Designing a minibinder for a YokE-like PH domain protein

The target is a YokE-like PH domain-containing protein from an unclassified Ruminococcus.

Target sequence: MNRAYLDSLPEVRNKYGFQLKDDEKVVFTCKLAVFGTSQGAMLGGDNTVFALTNQRIMANNGRGIWCVSISDEDIAGYSLVNKGKFIFKERYALVMLKDLLAYGEDGELTLDGFRFYFSKRNEAAFDAIMQQVMQ

Starting binder: GESALEKAYKSLPKEAKEEIKKVYRDEKLTAEEKAAKIREVIQKNAPKDILKEYEEADKKAREAGYSAKDYITDIAVLIAND

Co-folded model of the target and the binder:
Amino acid sequence: MNRAYLDSLPEVRNKYGFQLKDDEKVVFTCKLAVFGTSQGAMLGGDNTVFALTNQRIMANNGRGIWCVSISDEDIAGYSLVNKGKFIFKERYALVMLKDLLAYGEDGELTLDGFRFYFSKRNEAAFDAIMQQVMQ
Amino acid sequence: GESALEKAYKSLPKEAKEEIKKVYRDEKLTAEEKAAKIREVIQKNAPKDILKEYEEADKKAREAGYSAKDYITDIAVLIAND
């Protein structure tokens, strides 16, 4: 993955106050329409805040913070999914993980990826960055 | 192109859109309850010709396995784009 491209991007204001690591900067941030697992289970609604940094993808659904390191060790793949058929359209950004992630109050649930549903403008902005990151 | 759901949503008066937002954001409702309530708002408020197209499309989608969760997710994106 092209981390140098992320490092080259201008910093944007950390509007939603994500806790950042040393040398970490926000390069894109917005609210999500829906935050879900790769299989479509809802993790959060439109109160979910989102950040892309030069190091991580981050979401806060109001009950917790979810982080994914932007690395070959952690990310299995990225795609912009378009499932629209004849009547309705569904589009989301899909980030697949290399390993299962445990979650839930007792760690009893697992997921292997995330769906990020954006507005049209925010989807286009996020996808433009990720296309360069993923080459 | 614009989906039948998108056309129906855009046809709604401001007060109906606000009701849809309230239903979507109500954490006490299941996806099925949200979908039923939002379908009612559209039925009561959309112009007749738009409503006919929407209801035909909605029926076909449900027969093809389009779930209440799918419907609510599409509504959430329409709210975000408004």

Every structure and binding outcome here is predicted by computation, not measured.

Q: What happens when the starting binder takes V to Q at position 77 and A to M at position 80?

A: The modelled interaction gets much weaker. Q77 still lies against the target's Y117 and adds hydrogen bonds to the backbone of R91 and F118, while M80 reaches beyond the target's S119 to K31 and A33. Burying a polar amide in place of valine may be costly, but the added contacts do not explain the loss.

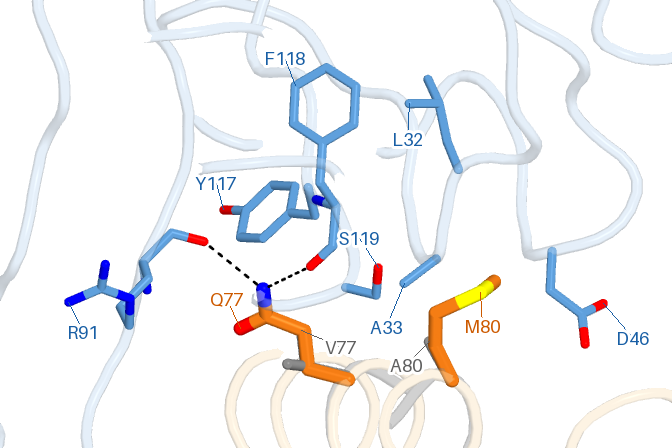
V to Q at 77 and A to M at 80 near the target's A33, R91 and Y117 to S119, with old side chains gray, new ones orange and target residues blue. Throughout, dashed lines are the polar contacts of just the one model drawn; only those that persist from model to model count as bonds in the text.

Q: How does the binder fare with L to R at position 5, D to N at 58, Y to G at 66 and I to Y at 79?

A: It underperforms badly in silico, with no reliable binding pose. In the starting design, L5 and Y66 both rest on the target's F88, whereas D58 and I79 only graze the target. Stripping hydrophobic cover from that ring is a plausible cause, though the substitutions cannot be separated.

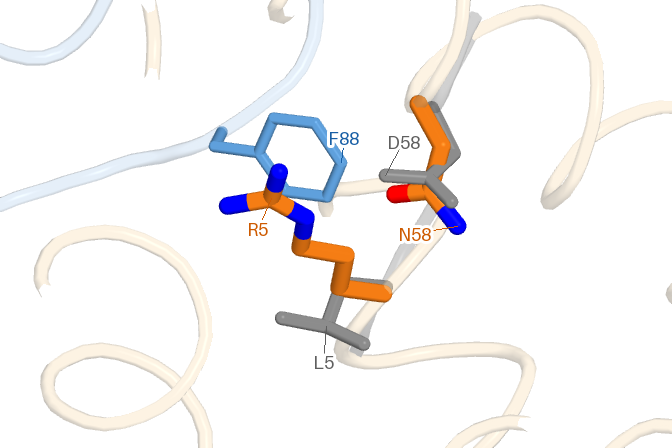
L to R at 5 and D to N at 58 beside the target's F88, overlaid on the earlier pose.

Q: What does R to Q at position 25 do alone?

A: It weakens the modelled interaction. R25, in the binder's second helix, forms a salt bridge with the target's D46, and glutamine offers only a neutral hydrogen bond. The charge pairing seems to matter, since the mutant falls behind even though a close approach between binder D70 and target E90, both negative, disappears.

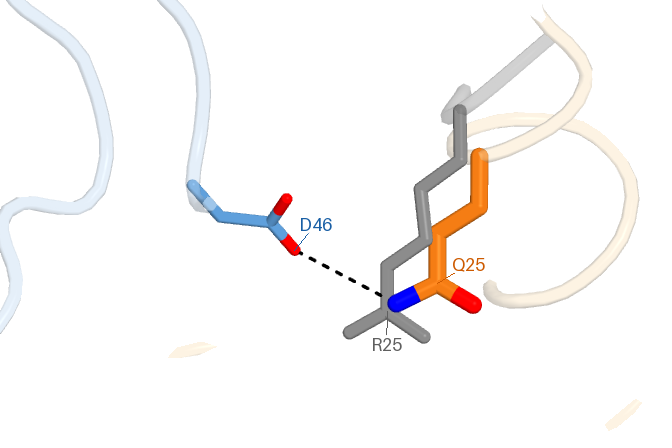
R to Q at 25 beside the target's D46.

Q: What about L to K at position 5 with A to G at 61?

A: Predicted binding drops sharply, and the complex cannot be modelled with confidence. Both original residues sit against the target's F88. Lysine brings a charge to this nonpolar spot, and glycine removes a methyl group and tends to loosen a helix, so either could be responsible.

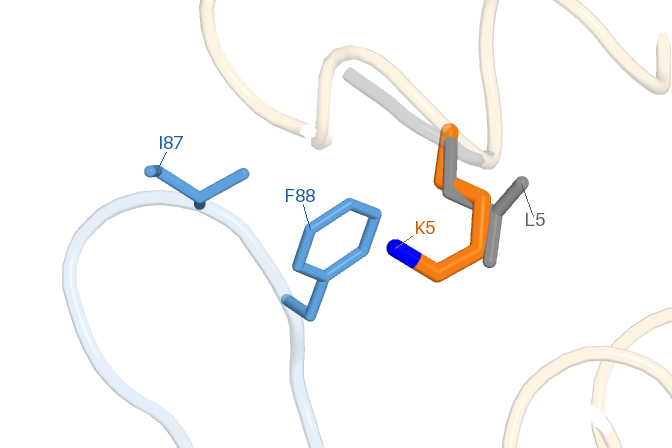
L to K at 5 near the target's I87 and F88, overlaid on the earlier pose.

Q: Suppose a mutant combines A to V at position 4, A to L at 57, D to H at 70 and N to Y at 81?

A: It underperforms the starting design in silico. V4 settles on the target's I87, L57 shifts from I87 to F86, and H70 removes the like-charge pairing with E90. However, Y81 loses asparagine's contact with the target's S119 and its hydrogen bond to the K120 backbone. Binder Y24 also loses its bond to the target's A33 backbone, and these losses may outweigh the new packing.

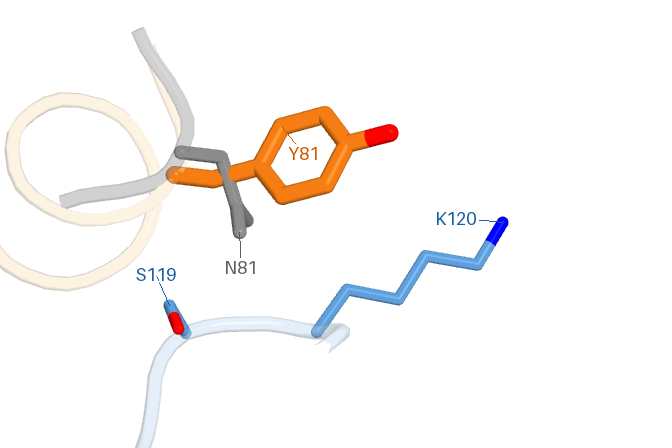
N to Y at 81 beside the target's S119 and K120.

Q: What comes of Y to V at position 66, D to E at 70, T to A at 73 and A to M at 80?

A: The modelled interaction gets stronger, and this mutant becomes the current lead. V66 keeps the contact with the target's F88 and adds K85. A73 still meets the target's Y117, and E70 remains near E90. The flexible, nonpolar M80 spreads over the target's K31, L32, A33 and S119. No substitution can claim the gain alone, but methionine is evidently tolerated here, which casts suspicion on Q77 in the first mutant.

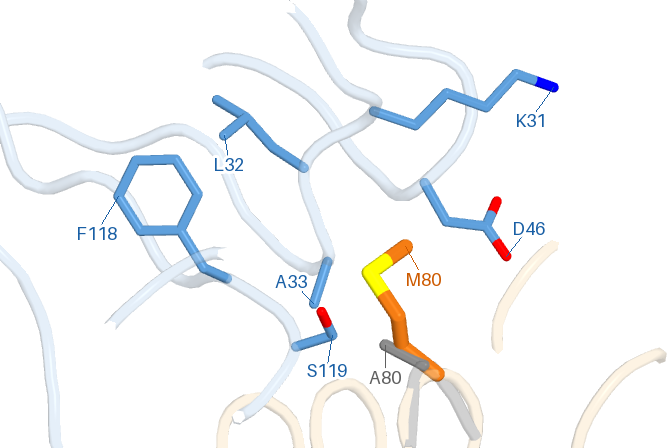
A to M at 80 among the target's K31, L32, A33 and S119.

Q: How does the current lead respond to L to I at position 5, Y to A at 24, R to L at 25 and V to A at 66?

A: It becomes far weaker in silico, and no trustworthy pose emerges. In the lead, Y24 hydrogen-bonds to the target's A33 backbone and touches M42 and D46, while R25 pairs with D46. Alanine and leucine cannot supply those polar links. The other substitutions reshape side chains that cover the target's F88, so separate anchors are probably disturbed at once.

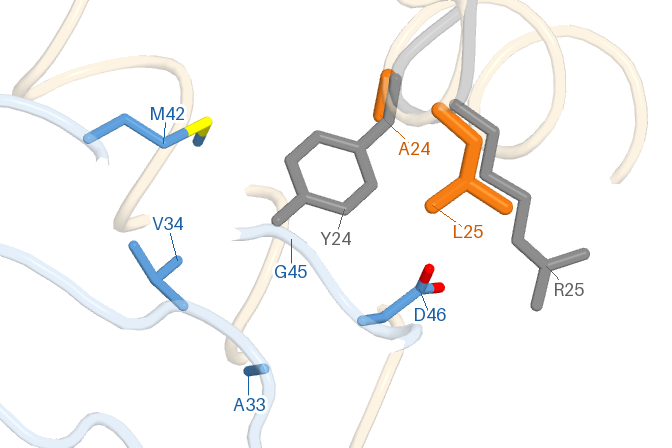
Y to A at 24 and R to L at 25 near the target's A33, M42 and D46, overlaid on the earlier pose.

Q: What is the effect of D to V at position 74?

A: This mutant outperforms the current lead in silico and replaces it. D74, in the binder's last helix, touches the target's F88 and hydrogen-bonds to the K89 backbone. Valine gives up that bond and lies against the target's E90. A compact, uncharged side chain probably suits a site between an aromatic ring and an acidic residue better than another acid does.

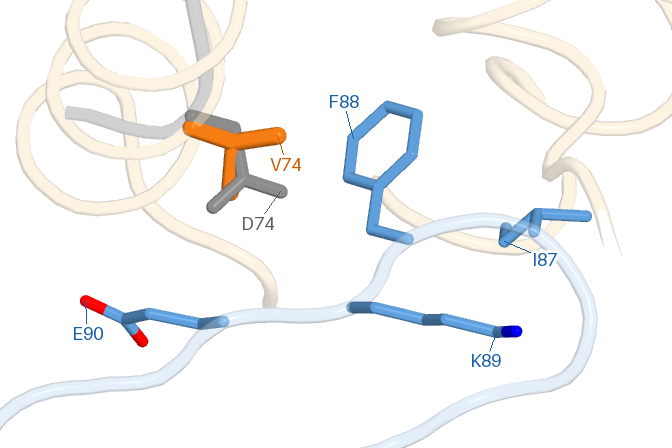
D to V at 74 beside the target's F88, K89 and E90.

Q: And Y to D at position 24 with E to R at 27?

A: The modelled interaction weakens. D24 loses tyrosine's packing and its hydrogen bond to the target's A33 backbone, and it places a negative charge near D46. R27 gives up a salt bridge with the target's R63 and only brushes N47. Both changes look electrostatically unfavorable.

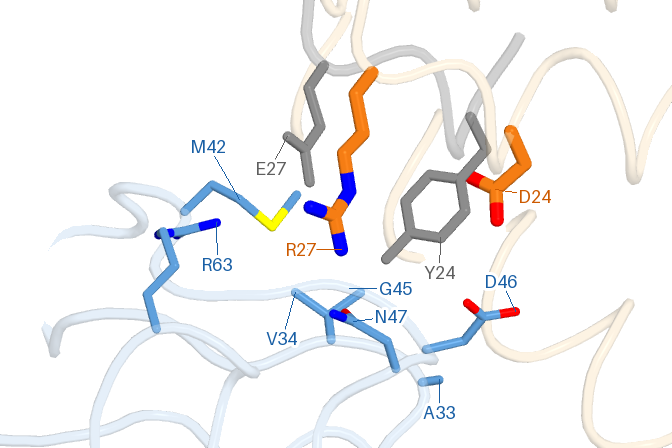
Y to D at 24 and E to R at 27 near the target's A33, D46, N47 and R63.

Q: Where do E to K at position 27 and Y to L at 71 take the design?

A: They leave it behind the current lead in silico. K27 makes no lasting contact in place of the salt bridge to the target's R63, and L71 hardly reaches the F88 ring on which tyrosine rests. Either loss could account for the result.

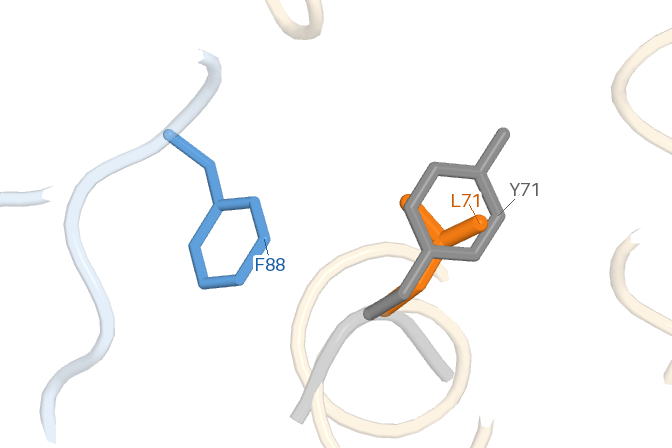
Y to L at 71 beside the target's F88.

Q: What follows from S to I at position 3 and A to S at 61?

A: Predicted binding strengthens, making this the current lead. I3 only skims the target's I87, while position 61 moves its contact from F88 to F86 and I87. Binder E2 now lies against the target's G84 and F86 and forms a backbone-to-backbone hydrogen bond with F86. This closer fit along the loop may explain the gain, which comes despite losing the salt bridge from binder E27 to target R63.

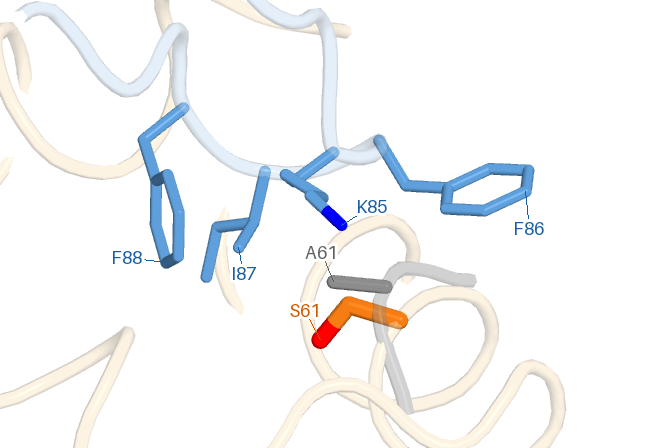
A to S at 61 beside the target's K85 to F88.

Q: How do E to P at position 2, A to G at 57, V to P at 66 and N to K at 81 play out?

A: The mutant underperforms by a wide margin in silico, and its placement is uncertain. In the lead, E2 bonds through its backbone to the target's F86 and K89, and proline lacks the amide hydrogen such pairing can require. The other substitutions alter residues that touch the target's I87, F88 and K120, so the blame may be shared.

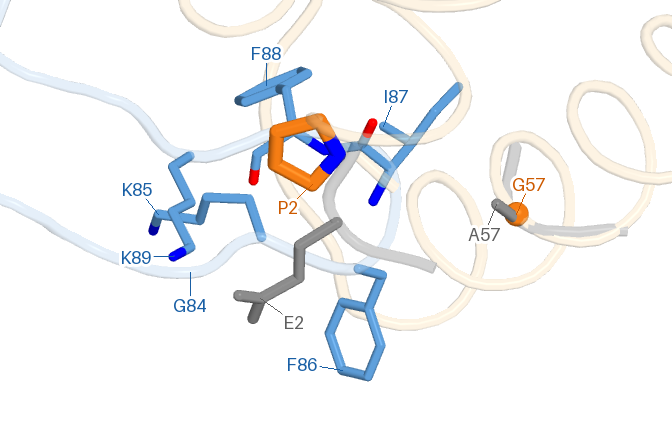
E to P at 2 and A to G at 57 along the target's G84 to K89, overlaid on the earlier pose.

Q: What if Y to L at position 71 is paired with V to D at 74?

A: The modelled interaction gets much weaker. L71 loses hold of the target's F88. D74 regains its hydrogen bond to the target's K89 backbone, but binder E2 lets go of G84 and F86. The result fits the earlier preference for valine over aspartate, with the missing tyrosine possibly adding to the loss.

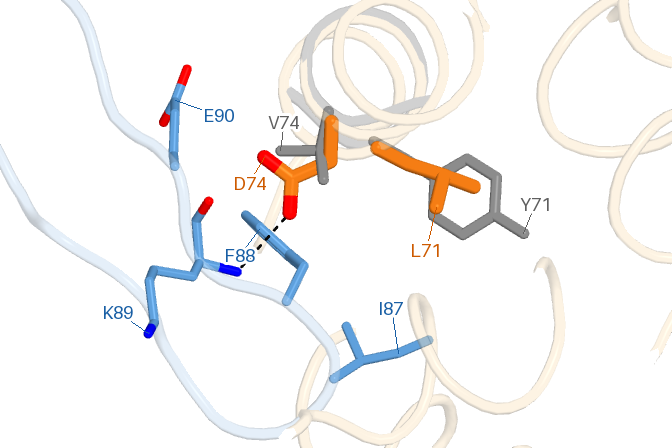
V to D at 74 and Y to L at 71 near the target's F88, K89 and E90.

Q: How does a mutant do with S to Y at position 61, A to T at 73, V to I at 74 and N to D at 81?

A: It falls far short of the current lead in silico. Y61 touches the target's I87 and F88 but leaves F86, and binder E2 also loses G84 and F86. I74 keeps the target's F88 but not E90, T73 adds V34, and D81 preserves the bond to the K120 backbone. The bulky tyrosine may displace the target's loop, although it is not tested alone.

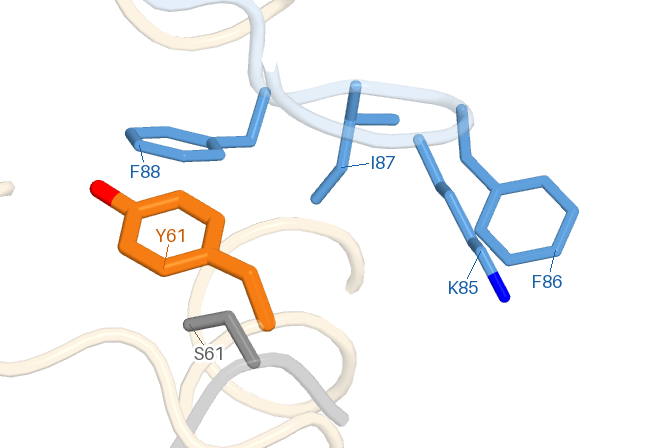
S to Y at 61 beside the target's K85 to F88.

Q: What does V to F at position 74 change?

A: The modelled interaction gets weaker. F74 touches the target's F88 but no longer E90. Elsewhere, binder Y71 loses the target's F88, A73 loses Y117, and Y24 loses its bond to A33. The ring is probably too large and shifts the binder, suggesting that size matters here as well as charge.

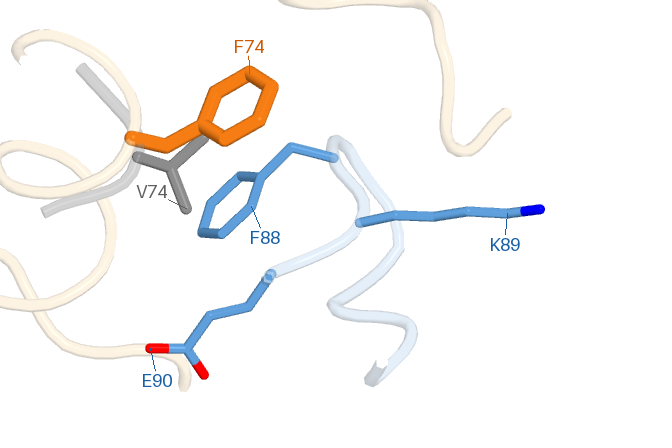
V to F at 74 beside the target's F88, K89 and E90.

Q: And A to K at position 76?

A: This substitution alone causes a large drop in predicted binding and leaves no dependable pose. Binder A76 sits directly against A33, on a strand of the target. The likely reason is that this close fit has no room for a long, charged side chain.

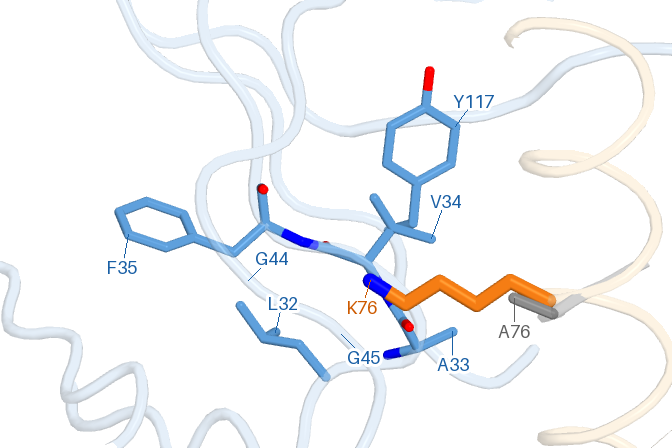
A to K at 76 near the target's L32 to F35 and Y117, overlaid on the earlier pose.

Q: What results from A to L at position 57 with A to K at 73?

A: The mutant underperforms the current lead in silico. L57 keeps alanine's contact with the target's I87, but binder K60 loses F86. K73 extends past the target's Y117 to V34 and M42 and hydrogen-bonds to the G40 backbone. It also brings its positive charge close to the target's R115, which may offset those contacts.

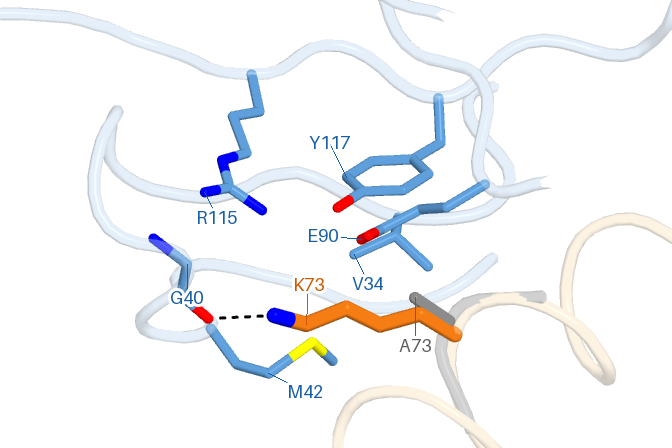
A to K at 73 among the target's V34, G40, M42, R115 and Y117.

Q: Which design comes out best overall?

A: It is the lead carrying S to I at position 3, A to S at 61, Y to V at 66, D to E at 70, T to A at 73, D to V at 74 and A to M at 80. It far outperforms the starting binder in silico, with a confidently predicted interface.

Final binder: GEIALEKAYKSLPKEAKEEIKKVYRDEKLTAEEKAAKIREVIQKNAPKDILKEYEEADKKSREAGVSAKEYIAVIAVLIMND

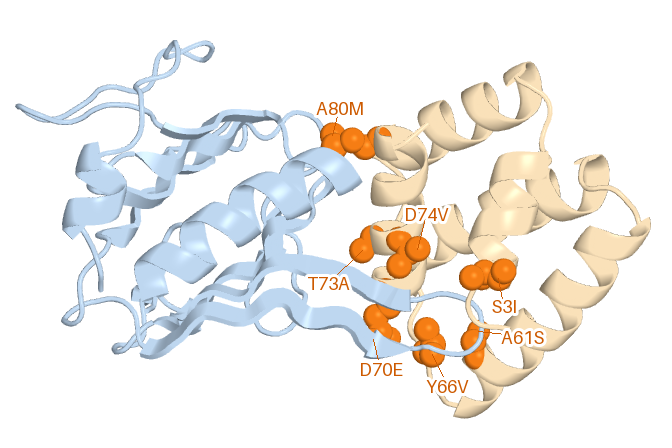
The whole final complex, with the target pale blue, the binder pale orange and side chains that differ from the start as orange spheres.

Q: What does this target want from a binder?

A: The predictions favor close cover of the target's hydrophobic F86, I87 and F88. Binder L5, V66, Y71 and V74 surround F88, the small A57 and S61 sit against I87, and the backbone at positions 2, 4 and 5 hydrogen-bonds along this stretch. Position 74 does best with a compact nonpolar side chain, as both aspartate and phenylalanine fare worse than valine.

Against the target's strands, the predictions favor alanine at binder position 76 facing A33, and the best design has the nonpolar A73 and V77 on Y117 and M80 across K31 to A33. The favored polar anchors are binder R25 paired with the target's D46, and Y24 and N81 bonded to the backbone of A33 and K120.

The changes to avoid are a long, charged residue at binder position 76 and loss of the positive charge at 25. On less direct evidence from combined substitutions, the predictions also disfavor a charge at 5, an acid at 24, leucine at 71, bulk at 57 or 61, and glycine or proline at the binder's contact positions.